Designing a minibinder against a Fusobacterium NUDIX hydrolase

How does a small helical protein cover a patch of aromatic and aliphatic side chains while also satisfying the lysines and backbone groups around it? That is the problem posed by this site on a NUDIX family hydrolase from Fusobacterium. All structures and outcomes here are computed predictions, with nothing measured in an experiment.

Target sequence: MRKIRPIPIKELHFLKPAIEKHPHNHIPLEFLIKQDAIAALLLNEDATKAFLVKQYRPGAGKELYEIPAGLIEEKEDPKLACFREVEEETGYLPKDYKILYESKKALFVSPGYTEEALYFYIFQLYSDNTIPQALKLDEGEELVGSWIPIEEIFSENKPHISCDLKTIFCFLLWKSL

Starting binder: GLSNSERVDELAAQAESIIEQLEALVAAGKPSDAARKRELIDDYIEVLFEAVQVQPNQADIDRFTEIPDRVGELNRQ

Residues numbered up to 77 in what follows are the binder's, and those above 100 are the target's. At the start, binder helix 2 lays Ile45, Leu48, Phe49 and Val52 around target Phe169, while Asp42 and Glu46 pair with Lys104 and Lys105. Helix 3 runs beside the target's C-terminal end. Each step alters the incumbent, the best design so far.

1. Problem: What does Pro68Glu do in helix 3? Solution: It is predicted to be strongly deleterious, and the incumbent stays. Proline rests against target Leu172 and Lys175, whereas the glutamate variant cannot be placed reliably. Despite the nearby lysine, a carboxylate may be too costly to desolvate beside leucine.

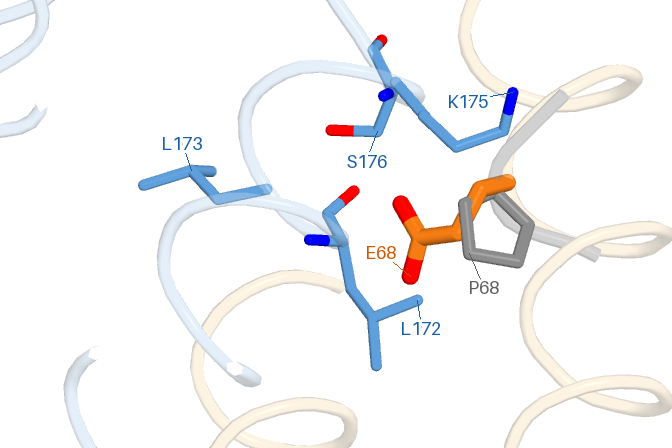
Pro68Glu near target Leu172 and Lys175, with the old side chain gray, the new one orange and target residues blue. In every panel, a dashed line is a polar contact in that particular model; the discussion ignores those that don't recur across predictions.

2. Problem: How does an aromatic ring fare there, with Pro68Tyr? Solution: Predicted affinity falls steeply, so the change is dropped. No dependable binding geometry emerges. Tyrosine is plausibly too large for the space proline occupies beside Leu172 and Lys175.

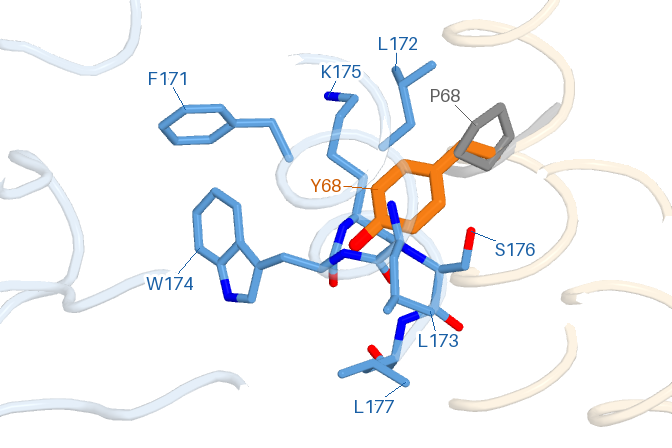
Pro68Tyr laid onto the earlier design's pose, with target Phe171 through Leu177.

3. Problem: And Pro68Val? Solution: This design is superior by the score and becomes the incumbent. Valine keeps the contact with Lys175 but not Leu172. Gln53 loses its hydrogen bonds to the backbone of Phe108 and Val109, and Asp69 its salt bridge to Lys175, so the contacts do not explain the gain. Perhaps valine helps by restoring a backbone NH to the helix while staying compact.

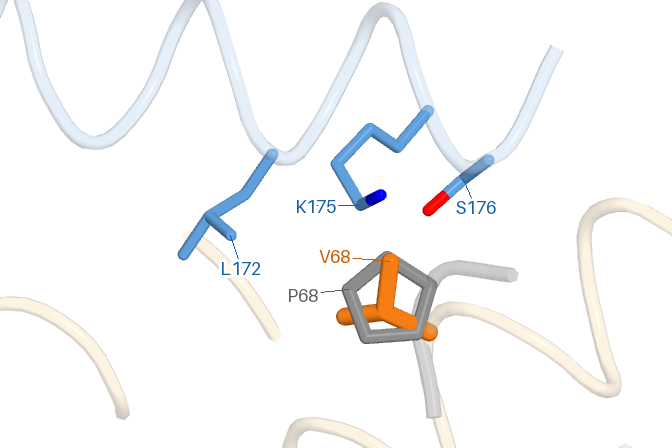
Pro68Val with target Leu172, Lys175 and Ser176.

4. Problem: What follows from Leu48Met in helix 2? Solution: The variant is far inferior by the score and is discarded. Methionine retains leucine's partners, Phe169 and Leu172, and adds Leu173, while Gln53 regains its bond to Val109. These contacts leave the loss unexplained, though ordering a more flexible side chain may carry a cost.

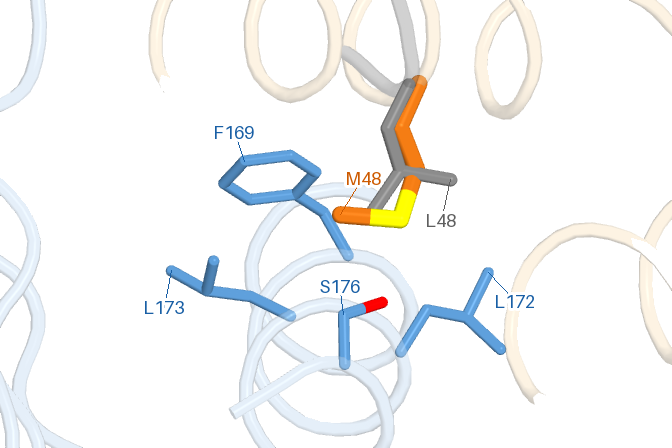
Leu48Met with target Phe169, Leu172 and Leu173.

5. Problem: What about Leu48Phe? Solution: Predicted affinity drops sharply, and leucine stays. Where leucine fits against Phe169 and Leu172, phenylalanine leaves the binder's placement uncertain. Together with methionine, this suggests that shape matters here as well as hydrophobicity.

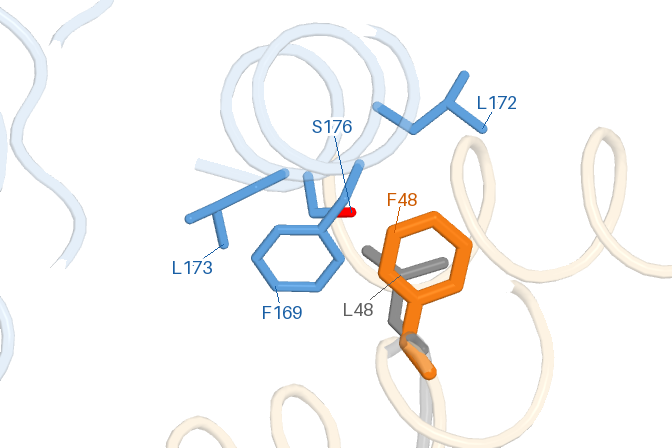
Leu48Phe with target Phe169, Leu172 and Leu173.

6. Problem: How does the site respond to Leu48Glu/Phe49Trp? Solution: The pair is predicted to be highly deleterious and is set aside. The original residues together cover Leu107, Phe108, Phe120, Phe169 and Leu172, but the variant has no trustworthy docked position. A buried charge, an oversized ring or both could be responsible.

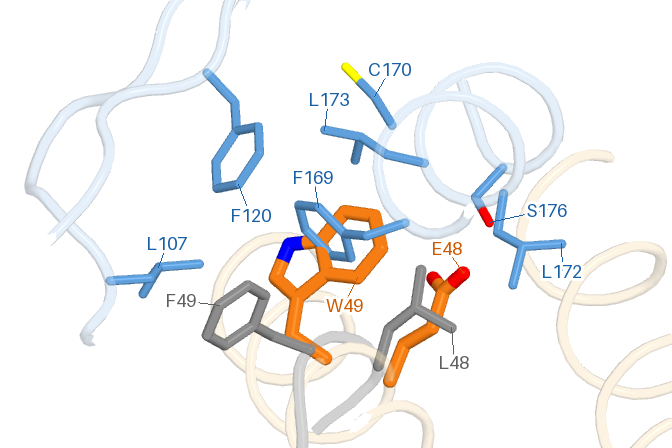
Leu48Glu/Phe49Trp laid onto the earlier design's pose, with target Leu107, Phe120, Phe169 and Leu172.

7. Problem: What does Arg76Leu do near the binder's C terminus? Solution: It brings a large fall in predicted affinity, so arginine remains. In the incumbent, Arg76 hydrogen bonds to the backbone of Lys175 and Leu177 and leans on Leu177. Leucine has no side-chain donor and finds no lasting partner. Gains elsewhere, including Val71 against Ser176 and Gln77 against Leu177, apparently cannot compensate.

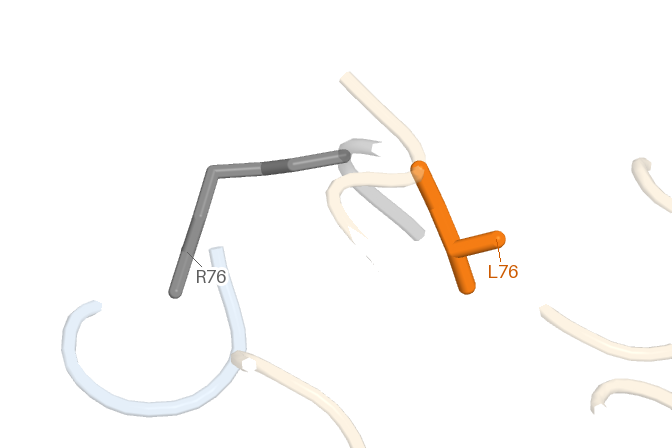
Arg76Leu with the old binder laid onto the new pose and no target residue near enough to draw.

8. Problem: What happens with Ile45Lys/Phe49Met? Solution: By the score it is much inferior, and neither change is kept. Ile45 normally lies against Tyr101, Phe169 and Leu173, next to the surface under Phe49. The new complex is too uncertain to read, so poorer coverage of this nonpolar patch is only an inference.

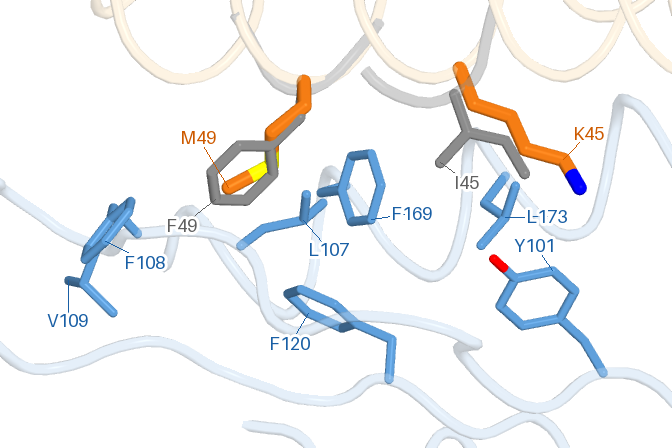
Ile45Lys/Phe49Met with target Tyr101, Phe108, Phe120 and Phe169.

9. Problem: Where does Asn75Arg in helix 3 lead? Solution: Predicted affinity falls a long way, and the incumbent stands. Asparagine hydrogen bonds to the backbone of Ser176, whereas arginine only grazes Ser176 and Leu177, and Arg76 stops resting on Leu177. Although the Gln53 bond and Asp69 salt bridge return, the short amide seems better matched to this backbone.

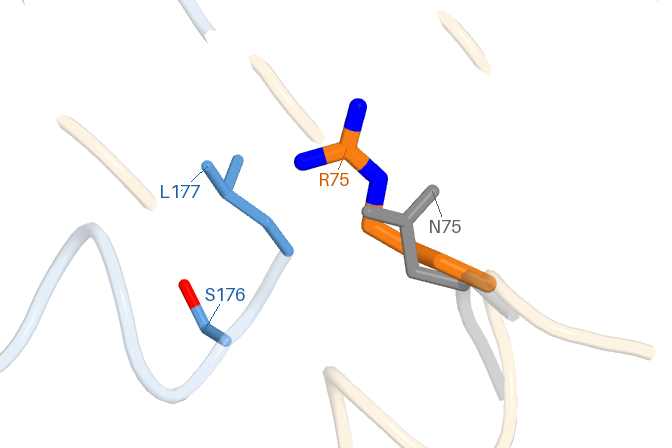
Asn75Arg with target Ser176 and Leu177.

10. Problem: What does reversing a charge in helix 1, Glu16Lys, do? Solution: It is predicted to be neutral and is not carried forward. Neither side chain makes sustained contact with the target, which probably explains the indifference.

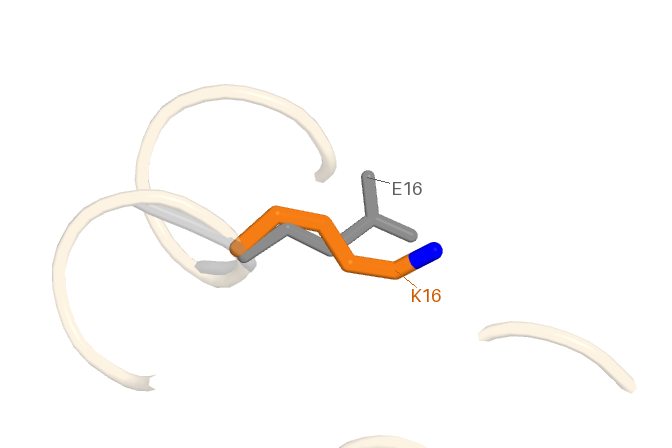
Glu16Lys, with no target residue close enough to show.

11. Problem: How does Arg76Asn compare with the incumbent? Solution: It is inferior by the score, so arginine is retained. Asparagine preserves the hydrogen bond to the Leu177 backbone but gives up the bond to Lys175 and the packing against Leu177. A short donor appears to do part of a job that leucine cannot do at all.

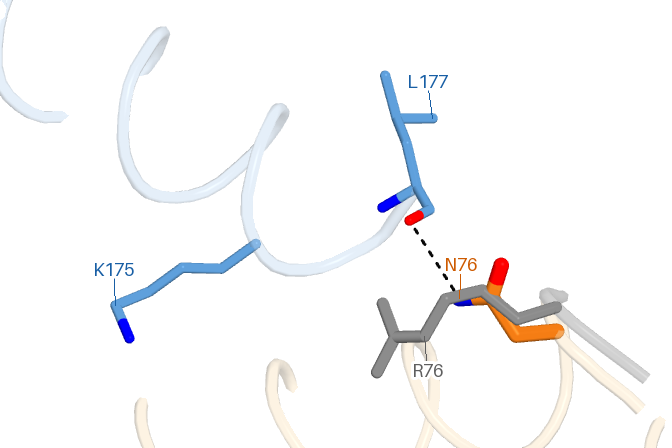
Arg76Asn with target Lys175 and Leu177.

12. Problem: What comes of Thr65Ser/Val68Ser in helix 3? Solution: Predicted affinity rises greatly, and this becomes the incumbent. Thr65 has no stable partner, but Ser65 hydrogen bonds to Lys175. Ser68 trades valine's contact with Lys175 for a hydrogen bond to the Leu172 backbone. Ile61 now meets Ile168, and the Gln53 bond to Val109 and Asp69 salt bridge return, while Tyr44 loses a hydrogen bond to Ser176 and Glu46 its packing against Lys105. Small hydroxyl side chains may let the helix seat better, though neither change can be credited alone.

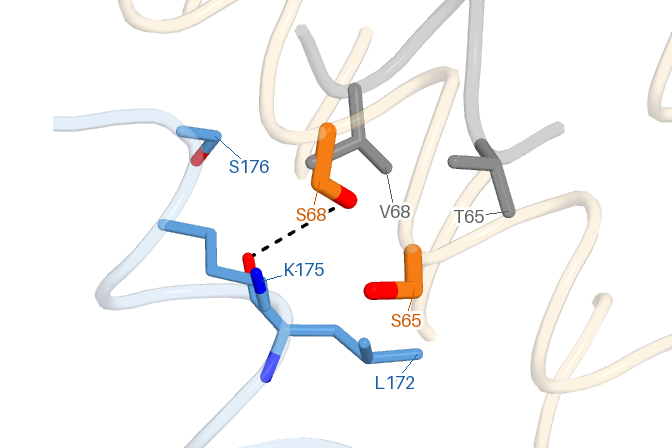
Thr65Ser/Val68Ser with target Leu172, Lys175 and Ser176.

13. Problem: What is the effect of Asp69Trp/Val71Leu? Solution: The combination is predicted to be severely deleterious and is rejected. Tryptophan replaces the salt bridge to Lys175 with a glancing touch, while leucine contacts Ser176 as valine does. The lost charge pair is a likely cause, but added bulk at either position may contribute.

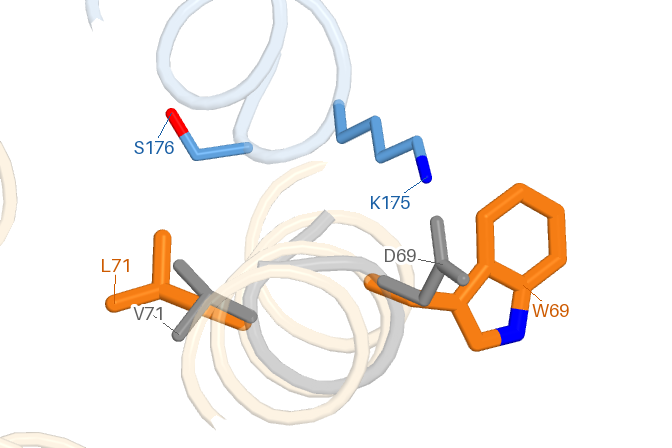
Asp69Trp/Val71Leu with target Lys175 and Ser176.

14. Problem: How does Ile45Glu/Phe49Lys fare in helix 2? Solution: Predicted affinity falls, and the incumbent holds. Glu45 hydrogen bonds to Tyr101 and still touches Leu173, but leaves Phe169. Lys49 reaches Leu107 and Phe169 while losing Phe108 and Phe120. The Glu46 salt bridge, the Gln53 bond and the contact of Val52 with Leu165 also go. The new hydrogen bond seems a poor exchange for these losses.

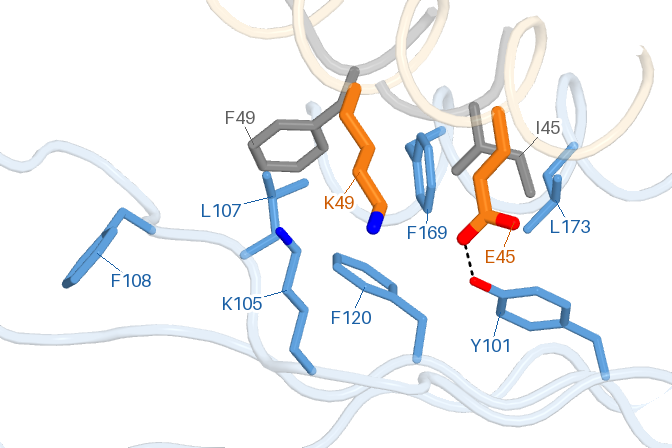
Ile45Glu/Phe49Lys with target Tyr101, Leu107, Phe108, Phe120 and Phe169.

15. Problem: What results from Tyr44Phe/Gln53Ala in helix 2? Solution: The score is essentially level, and the incumbent is kept. Phenylalanine sits against Ser176 as tyrosine does. Alanine forfeits the bond to the Val109 backbone and scarcely reaches Leu165, while Val52, Gln58 and Ser68 gain packing with Ile168, Glu156 and Leu172, respectively. Either the removed polar groups matter little or these gains offset them.

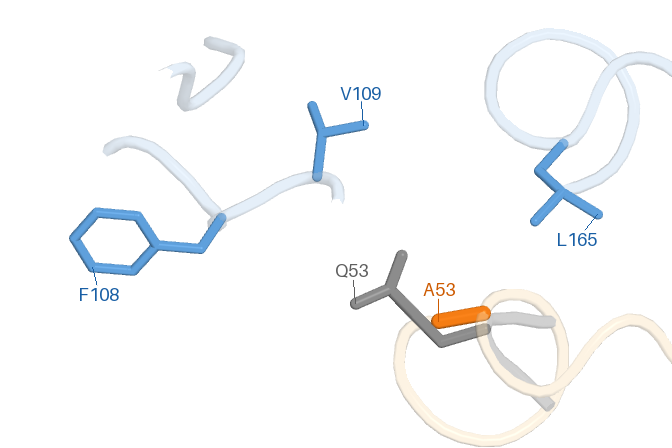
Gln53Ala with target Phe108, Val109 and Leu165.

The best design overall comes from step 12. It differs from the start by Thr65Ser/Pro68Ser, is far superior to it by the score, and has a confidently predicted interface.

Final binder: GLSNSERVDELAAQAESIIEQLEALVAAGKPSDAARKRELIDDYIEVLFEAVQVQPNQADIDRFSEISDRVGELNRQ

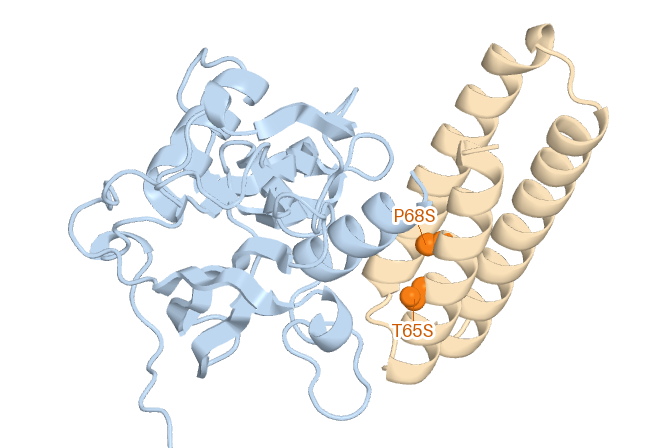
The whole final complex, with the target pale blue, the binder pale orange and side chains that differ from the start as orange spheres.

What, then, does this target want? The predictions favor a hydrophobic face of Ile45, Leu48, Phe49 and Val52 around target Phe169. Leucine is preferred at 48 over methionine or phenylalanine, and every paired change that puts charge on this face fares worse. At the edge, Asp42, Glu46 and Asp69 pair with target lysines, although none is tested alone.

Along the target's C-terminal end, the predictions favor hydrogen-bonding side chains of suitable length: serines together at 65 and 68, asparagine at 75 and arginine at 76. Positions 16, 44 and 53 tolerate the changes tried. The choices predicted to be costly in helix 3 are a large or acidic residue at 68, added bulk at 69 and 71 together, arginine at 75, and a shorter or nonpolar side chain at 76.